The target is a polymerase nucleotidyl transferase domain-containing protein from Desulfobacterales.

Target sequence: MQKELTYKDIIDSLKTEKDFLCSKYGVIEIGLFGSYVSGTPNKDSDIDLLIEFKEPRFEYIAGLTIYLEKKFNKNIEIIRKSKNIKNRFIQAIENQVIYV

Starting minibinder: ELRYRRADGGLELRARRVSPDIAELEVVAPSRRIARVLEDDLGEVFDSLIREEGPDAVTLRLRSDRGFPPVAADNIDEAVRAFRDFILALLRAQ

Predicted complex (target, then binder):
């Protein structure tokens, strides 16, 4: 509780590692949204990420999830940008998303 | 063999090791609608997908020919949790 993770902490960490994440997991773009951006996160809040992958394969998505969970000691939810995401979902979060 | 079941949707996930490098993952969807939603994205990120319709559920059997990410012991458990999280995120984005 006293050392609470903020959205700036998350963004700064991701910026520092962006080249590594691109190289290892094929990450092209990372956006942060959800409670860390729009609300008051608590100790149980997931970190919500909107991510575009160069080549979407499950091993990359799973590896990235595991890596970030260990890095931030939080549950990570990755929403992959794909042709199947509804425009309505994107429009609902687009003014919240902070891109790295 | 590892199993996970969520109380809030009837969704059931299974995983088992077929060989040292190959795992089989399954999601049991409680309806055709949910299965169809999952199928569109899962077909893009897994090497194979087989649909099996049952009387009360649709099972999607998934295979990754490159195995799970290389990690120390317990990779199967971490991969299953990542699979669960990926599935739930897919449903949220619909």
């Amino acid at each position: 509780m006293q050392k609470e993770l903020t959205y700036k902490d998350i963004i700064d960490s991701l910026k520092t590692e962006k080249d590594f994440l691109c190289s290892k997991y094929g990450v092209i773009e990372i956006g942060l949204f959800g409670s860390y951006v729009s609300g008051t996160p608590n100790k149980d809040s997931d970190i919500d990420l909107l991510i575009e992958f160069k080549e979407p394969r499950f091993e990359y998505i799973a590896g990235l999830t595991i890596y970030l969970e260990k890095k931030f000691n939080k549950n990570i939810e990755i929403i992959r940008k794909s042709k199947n995401i509804k425009n309505r979902f994107i429009q609902a979060i687009e003014n919240q998303v902070i891109y790295v | 063999e590892l199993r996970y079941r969520r109380a809030d949707g009837g969704l059931e996930l299974r995983a088992r090791r077929v060989s040292p490098d190959i795992a089989e993952l399954e999601v049991v969807a409680p309806s055709r609608r949910i299965a169809r939603v999952l199928e569109d994205d899962l077909g893009e990120v897994f090497d194979s997908l087989i649909r099996e319709e049952g009387p009360d559920a649709v099972t999607l059997r998934l295979r990754s020919d490159r195995g799970f990410p290389p990690v120390a012991a317990d990779n199967i458990d971490e991969a299953v949790r990542a699979f669960r999280d990926f599935i739930l995120a897919l449903l949220r984005a619909q």

Every structure and change in binding described here is a computational prediction, not an experimental observation.

The first design makes two mutations in the binder: P69E, in a loop resting on target E59, and F86D, where helix 2 lies against target F58 and I61. The modelled interaction gets much weaker. The binder shifts, pairing E69 with target K24 and D86 with target R80, while its L25 leaves target F58. The new salt bridges apparently cannot repay the lost hydrophobic packing. The starting sequence remains the parent, the best design so far, on which the next mutations are made.

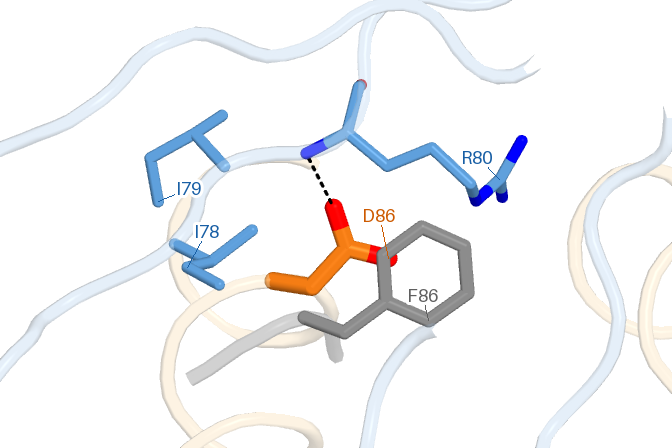
F86D near target I78, I79 and R80, with the parent overlaid; the old side chain is gray, the new one orange and target residues blue. Here and below, any dashes link polar atoms that lie close in one sampled model; the text follows the consensus of the predictions, so the two can differ.

D85N and L88N both fall in helix 2, where D85 sits near the similarly charged target E69 and L88 grazes target E77. The pair is computed to be favorable and becomes the parent. N85 hydrogen-bonds to target E69, N75 and the backbone of I76, while N88 stays peripheral. Trading repulsion for a hydrogen-bond donor is the likely benefit, although neither mutation is tested alone.

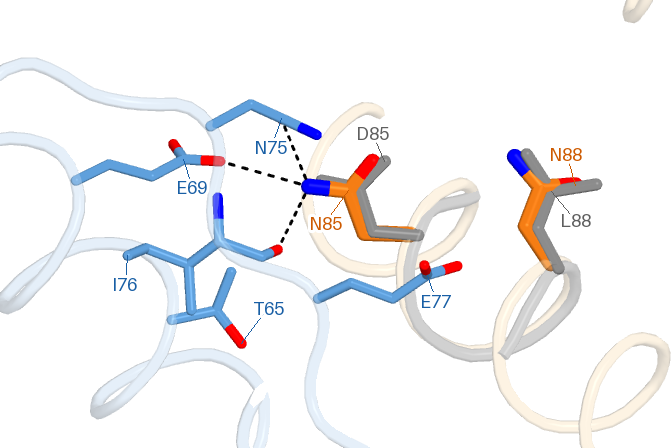
D85N and L88N with target T65, E69, N75, I76 and E77.

Next, N85D returns that hydrogen-bonding amide to an acid, and F86N replaces the ring lying on target F58 and I61. By the model, this design is far less likely to bind. It has no reliable placement, so its contacts cannot be read. Renewed repulsion and the loss of a hydrophobic anchor may both contribute.

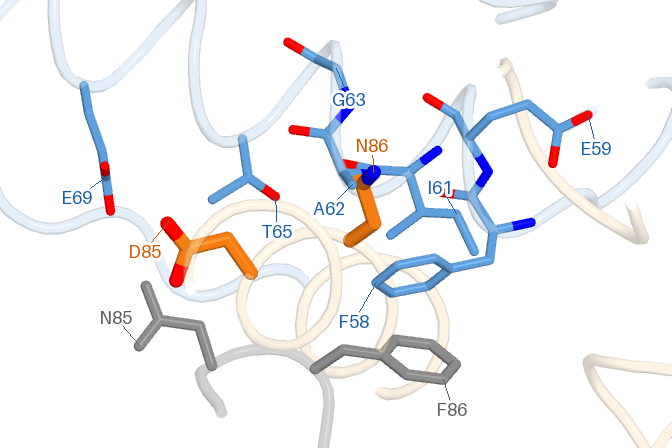
N85D and F86N laid onto the parent's pose, near target F58, I61, T65 and E69.

F46Y adds a hydroxyl to a loop residue touching target F58, while D47P replaces the strand 3 aspartate paired with target R57. Together they are computed to be strongly unfavorable. In a shifted pose, Y46 hydrogen-bonds to target E59 and the backbone of F58, and P47 has no lasting contact. Proline removes the salt bridge and may distort the strand, but its share of the damage is unresolved.

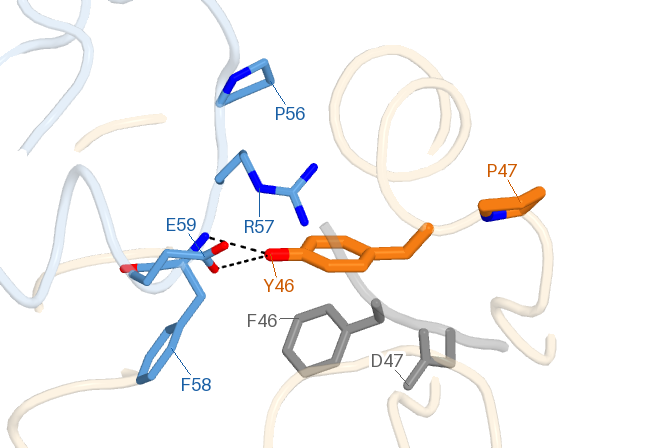
F46Y and D47P beside target P56, R57, F58 and E59, with the parent overlaid.

A73L enlarges a loop residue with no consistent target contact, and A79E puts an acid where helix 2 brushes target F58. The modelled interaction weakens sharply, and no dependable pose emerges. A charge beside the aromatic ring could be costly, or either larger side chain could crowd the binder's fold; there are no contacts to settle the question.

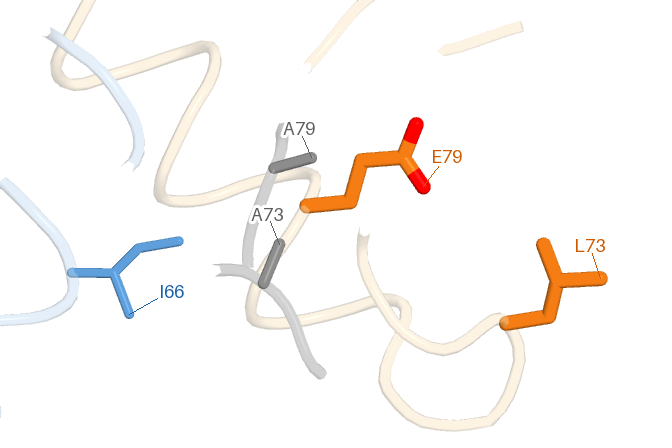
A79E and A73L, shown with target I66.

Another design combines G67F, at a loop glycine that skims target E59, with F86E, at the ring contacting target F58 and I61. Binding becomes much less likely by the model, which cannot place the binder with confidence. A carboxylate probably suits this nonpolar patch poorly, though losing a flexible glycine could also matter.

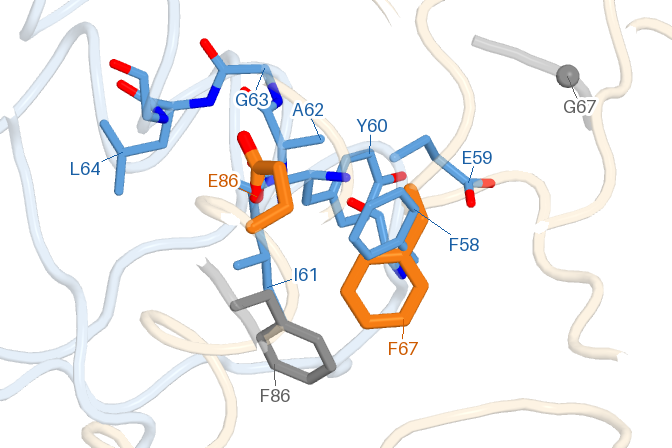
F86E and G67F laid onto the parent's pose, along target residues F58 to T65.

R92W alone changes the helix 2 arginine that forms salt bridges with target D48 and E77. The mutation is computed to be highly unfavorable. The binder docks differently, with W92 only grazing target R80. Tryptophan offers bulk but no charge, which suggests that the ion pairs help set the binder's orientation.

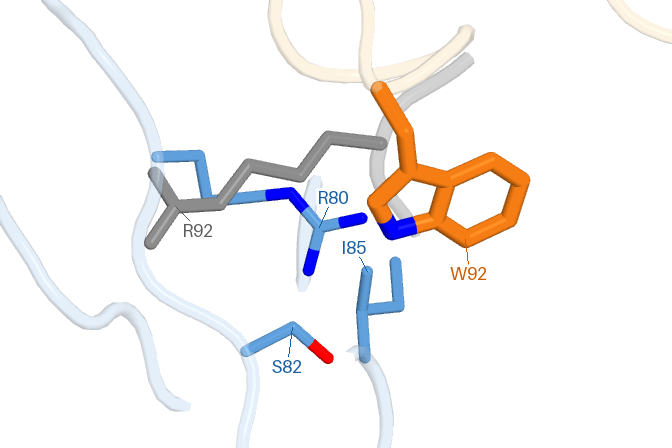
R92W near target R80, S82 and I85, with the parent overlaid.

R92N offers the same two target acids a small polar amide in place of the arginine. The modelled interaction is much weaker. The pose again changes, leaving N92 in marginal contact with target I85 and N87. Hydrogen-bonding ability seems insufficient without arginine's reach and charge.

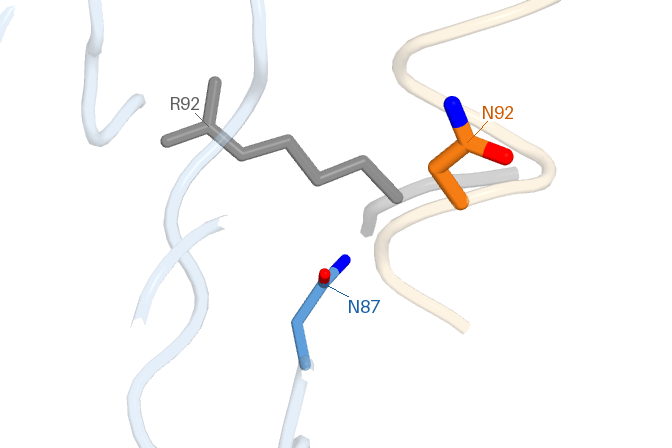
R92N and target N87, with the parent overlaid.

In helix 1, E44R reverses the charge of a glutamate paired with target R80 and K83. The model makes this design far less likely to bind. R44 ends up near another positive residue, target R57, and the displaced binder also loses the salt bridge from its D41 to target R80. This basic part of the target appears to call for acidic partners.

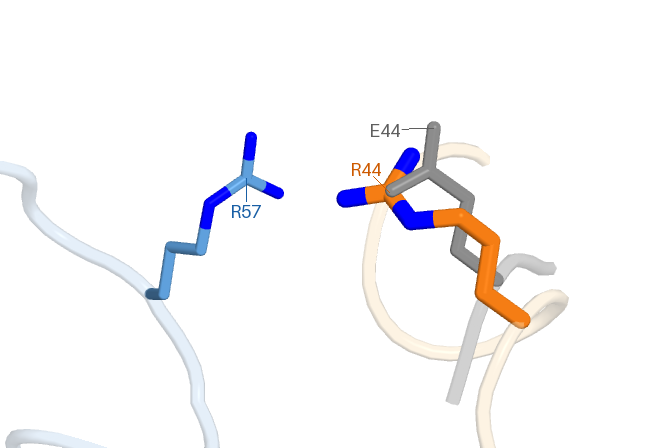
E44R and target R57, with the parent overlaid.

F46M exchanges the loop ring that rests on target F58 for a flexible, sulfur-containing chain. It is computed to be unfavorable, though less severely than the preceding mutation. M46 still lies against target F58, so the contacts alone do not explain the loss. One aromatic ring may simply fit another more closely than methionine can.

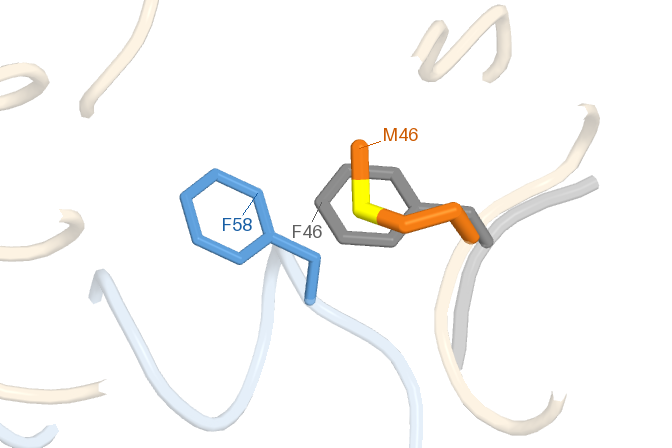
F46M against target F58.

With R92Y, a phenol takes the place of the arginine bridging target D48 and E77. The modelled interaction gets far weaker. The binder adopts another pose, in which Y92 scarcely reaches target N87. A ring with a hydrogen-bond donor apparently cannot stand in for the positive charge either.

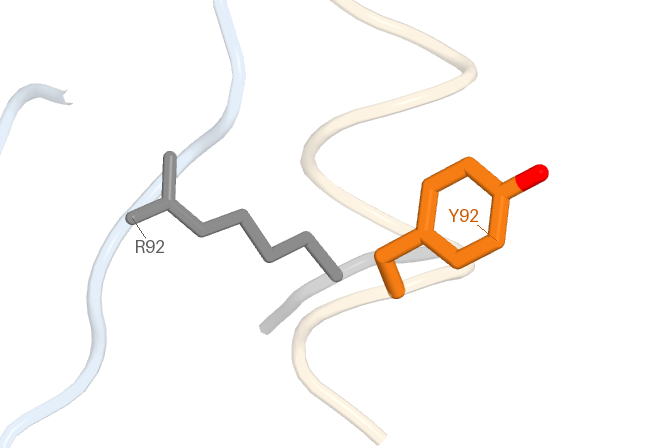
R92Y, with the parent overlaid and no target residue near enough to draw.

V45R and V71Y alter quite different sites. V45, in helix 1, nestles among target P56, R57, F58, I61 and R80 and shares a backbone hydrogen bond with that F58; V71, in a loop, has no persistent contact. The combination is computed to be very unfavorable. R45 still touches target F58 and pairs with target E59, but the binder slides and its D41 loses target R80 and S82. Y71 finds no partner. Arginine is probably too long and polar for the valine's niche, although an indirect effect of Y71 cannot be excluded.

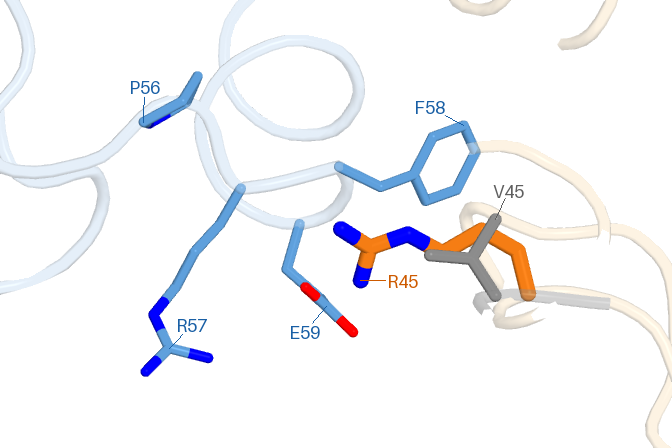
V45R among target P56, R57, F58 and E59, with the parent overlaid.

R92H substitutes an imidazole for the arginine paired with target D48 and E77. By the model, binding is much less likely. The binder settles differently, and H92 holds no stable contact. Histidine is short and mostly uncharged at neutral pH, so all four replacements here point to a need for a long, positive side chain.

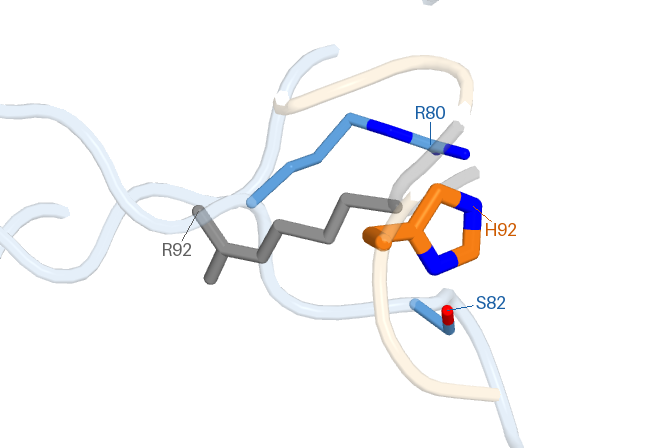
R92H with target R80 and S82, the parent overlaid.

V45I adds one carbon to the valine seated among target P56, R57, F58, I61 and R80. The modelled interaction gets stronger, and this design becomes the parent, carrying D85N and L88N with it. I45 keeps the backbone hydrogen bond and most of the packing, though neither it nor binder F86 now packs against target F58. Binder P69 gains contact with target G63. Isoleucine plausibly fills the niche better while preserving valine's branched, nonpolar character.

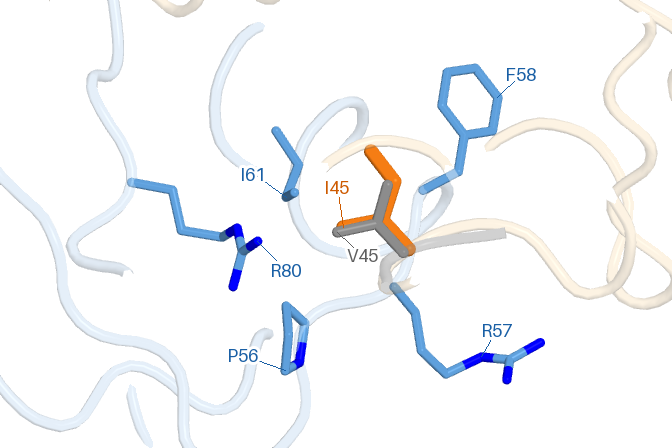
V45I among target P56, R57, F58, I61 and R80.

F46I removes the ring lying on target F58, and R81E reverses a helix 2 charge that, in this parent, pairs with target E69. These mutations are computed to be strongly unfavorable. The pose changes, and neither new residue keeps a hold on the target. Lost aromatic packing would agree with F46M, but the broken salt bridge may matter as much.

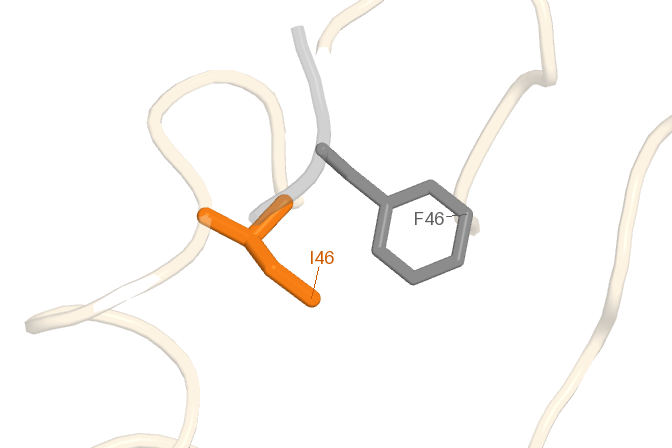
F46I, with the parent overlaid and no target residue within drawing range.

F86Y adds a hydroxyl to the ring resting on target I61, while N88L restores the original leucine at a position just touching target E77. The design is more likely to bind, by the model, and takes over as parent. Y86 packs against target I61 and R80 and hydrogen-bonds to the latter; L88 has no steady partner. Binder D40, S64 and R66 gain polar contacts with target N84, R57 and E55, respectively, while binder N85 and A93 let go of target I76 and I79. Tyrosine probably helps by adding a hydrogen bond without giving up the ring, though its effect is not separated from that of N88L.

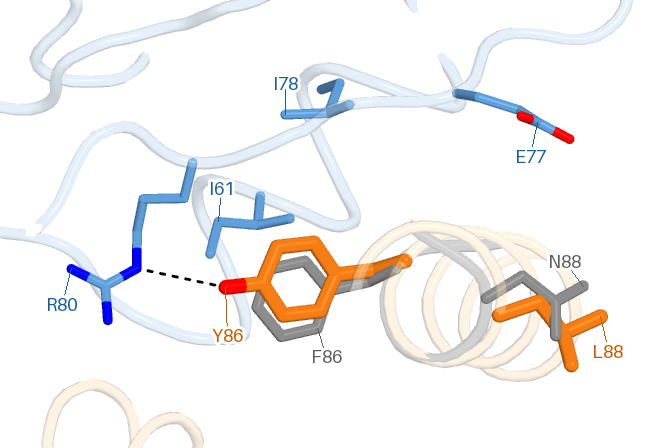
F86Y and N88L with target I61, E77, I78 and R80.

D47Q neutralizes the aspartate paired with target R57, and Y86F removes the hydroxyl bonded to target R80. The modelled interaction becomes much weaker, so the parent stands. Q47 makes no lasting contact, and F86 keeps its packing but not the hydrogen bond. Binder I45 also loses its backbone bond to target F58, and binder S64 its bonds to target R57 and E59. Since earlier parents tolerate F86, the missing charge at 47 is a plausible contributor, but both mutations may count.

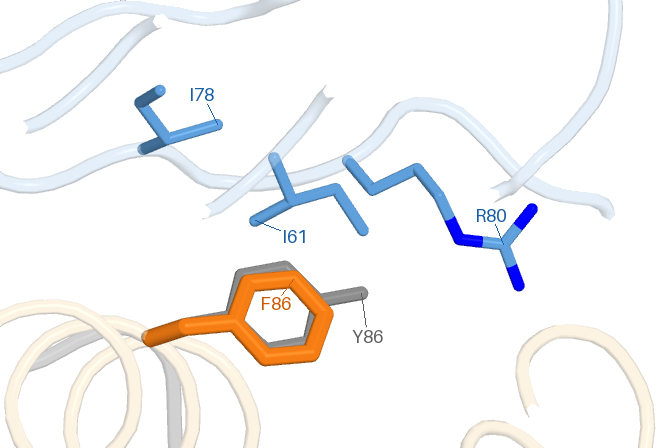
Y86F beside target I61, I78 and R80.

The best design overall carries V45I, D85N and F86Y, with position 88 back at its original leucine. Its interface is predicted with confidence, and its modelled interaction is much stronger than that of the starting binder.

Final sequence: ELRYRRADGGLELRARRVSPDIAELEVVAPSRRIARVLEDDLGEIFDSLIREEGPDAVTLRLRSDRGFPPVAADNIDEAVRAFRNYILALLRAQ

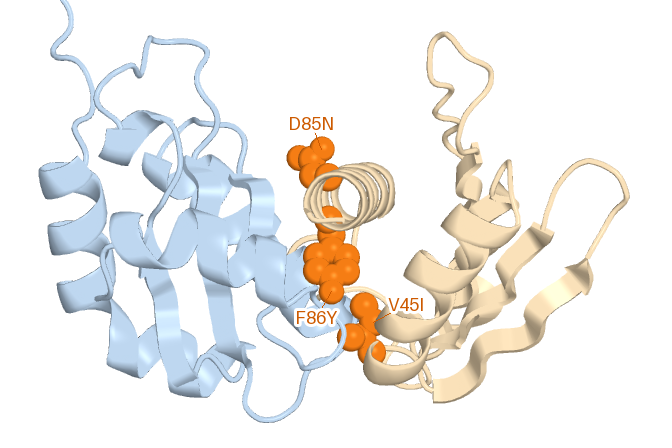
The final complex, with the target pale blue, the binder pale orange and side chains that differ from the start as orange spheres.

The predictions favor a binder that covers the hydrophobic patch around target F58 and I61 and matches the charges around it. At the center, they prefer a branched nonpolar residue at binder position 45, isoleucine over valine, and phenylalanine at 46. Position 86 does best with an aromatic ring, and tyrosine there can also hydrogen-bond to target R80. Binder L25, F68 and F83 complete the packing around target F58, though they are never varied.

Around this center, the favored binder presents acids at 41 and 44 to target R80, an acid at 47 to target R57, and arginine at 92 to target E77. A neutral amide suits position 85, near target E69 and N75. Single mutations support the preferences at 44, 45, 46 and 92; the rest are inferred from paired mutations or contacts. The predictions argue against reversing the charge at 44 or removing it at 92 and, less directly, against losing the acid at 47 or putting charged or small polar residues into the hydrophobic center. A new salt bridge or hydrogen bond is no sign of progress when it comes with a shifted pose that gives up established contacts.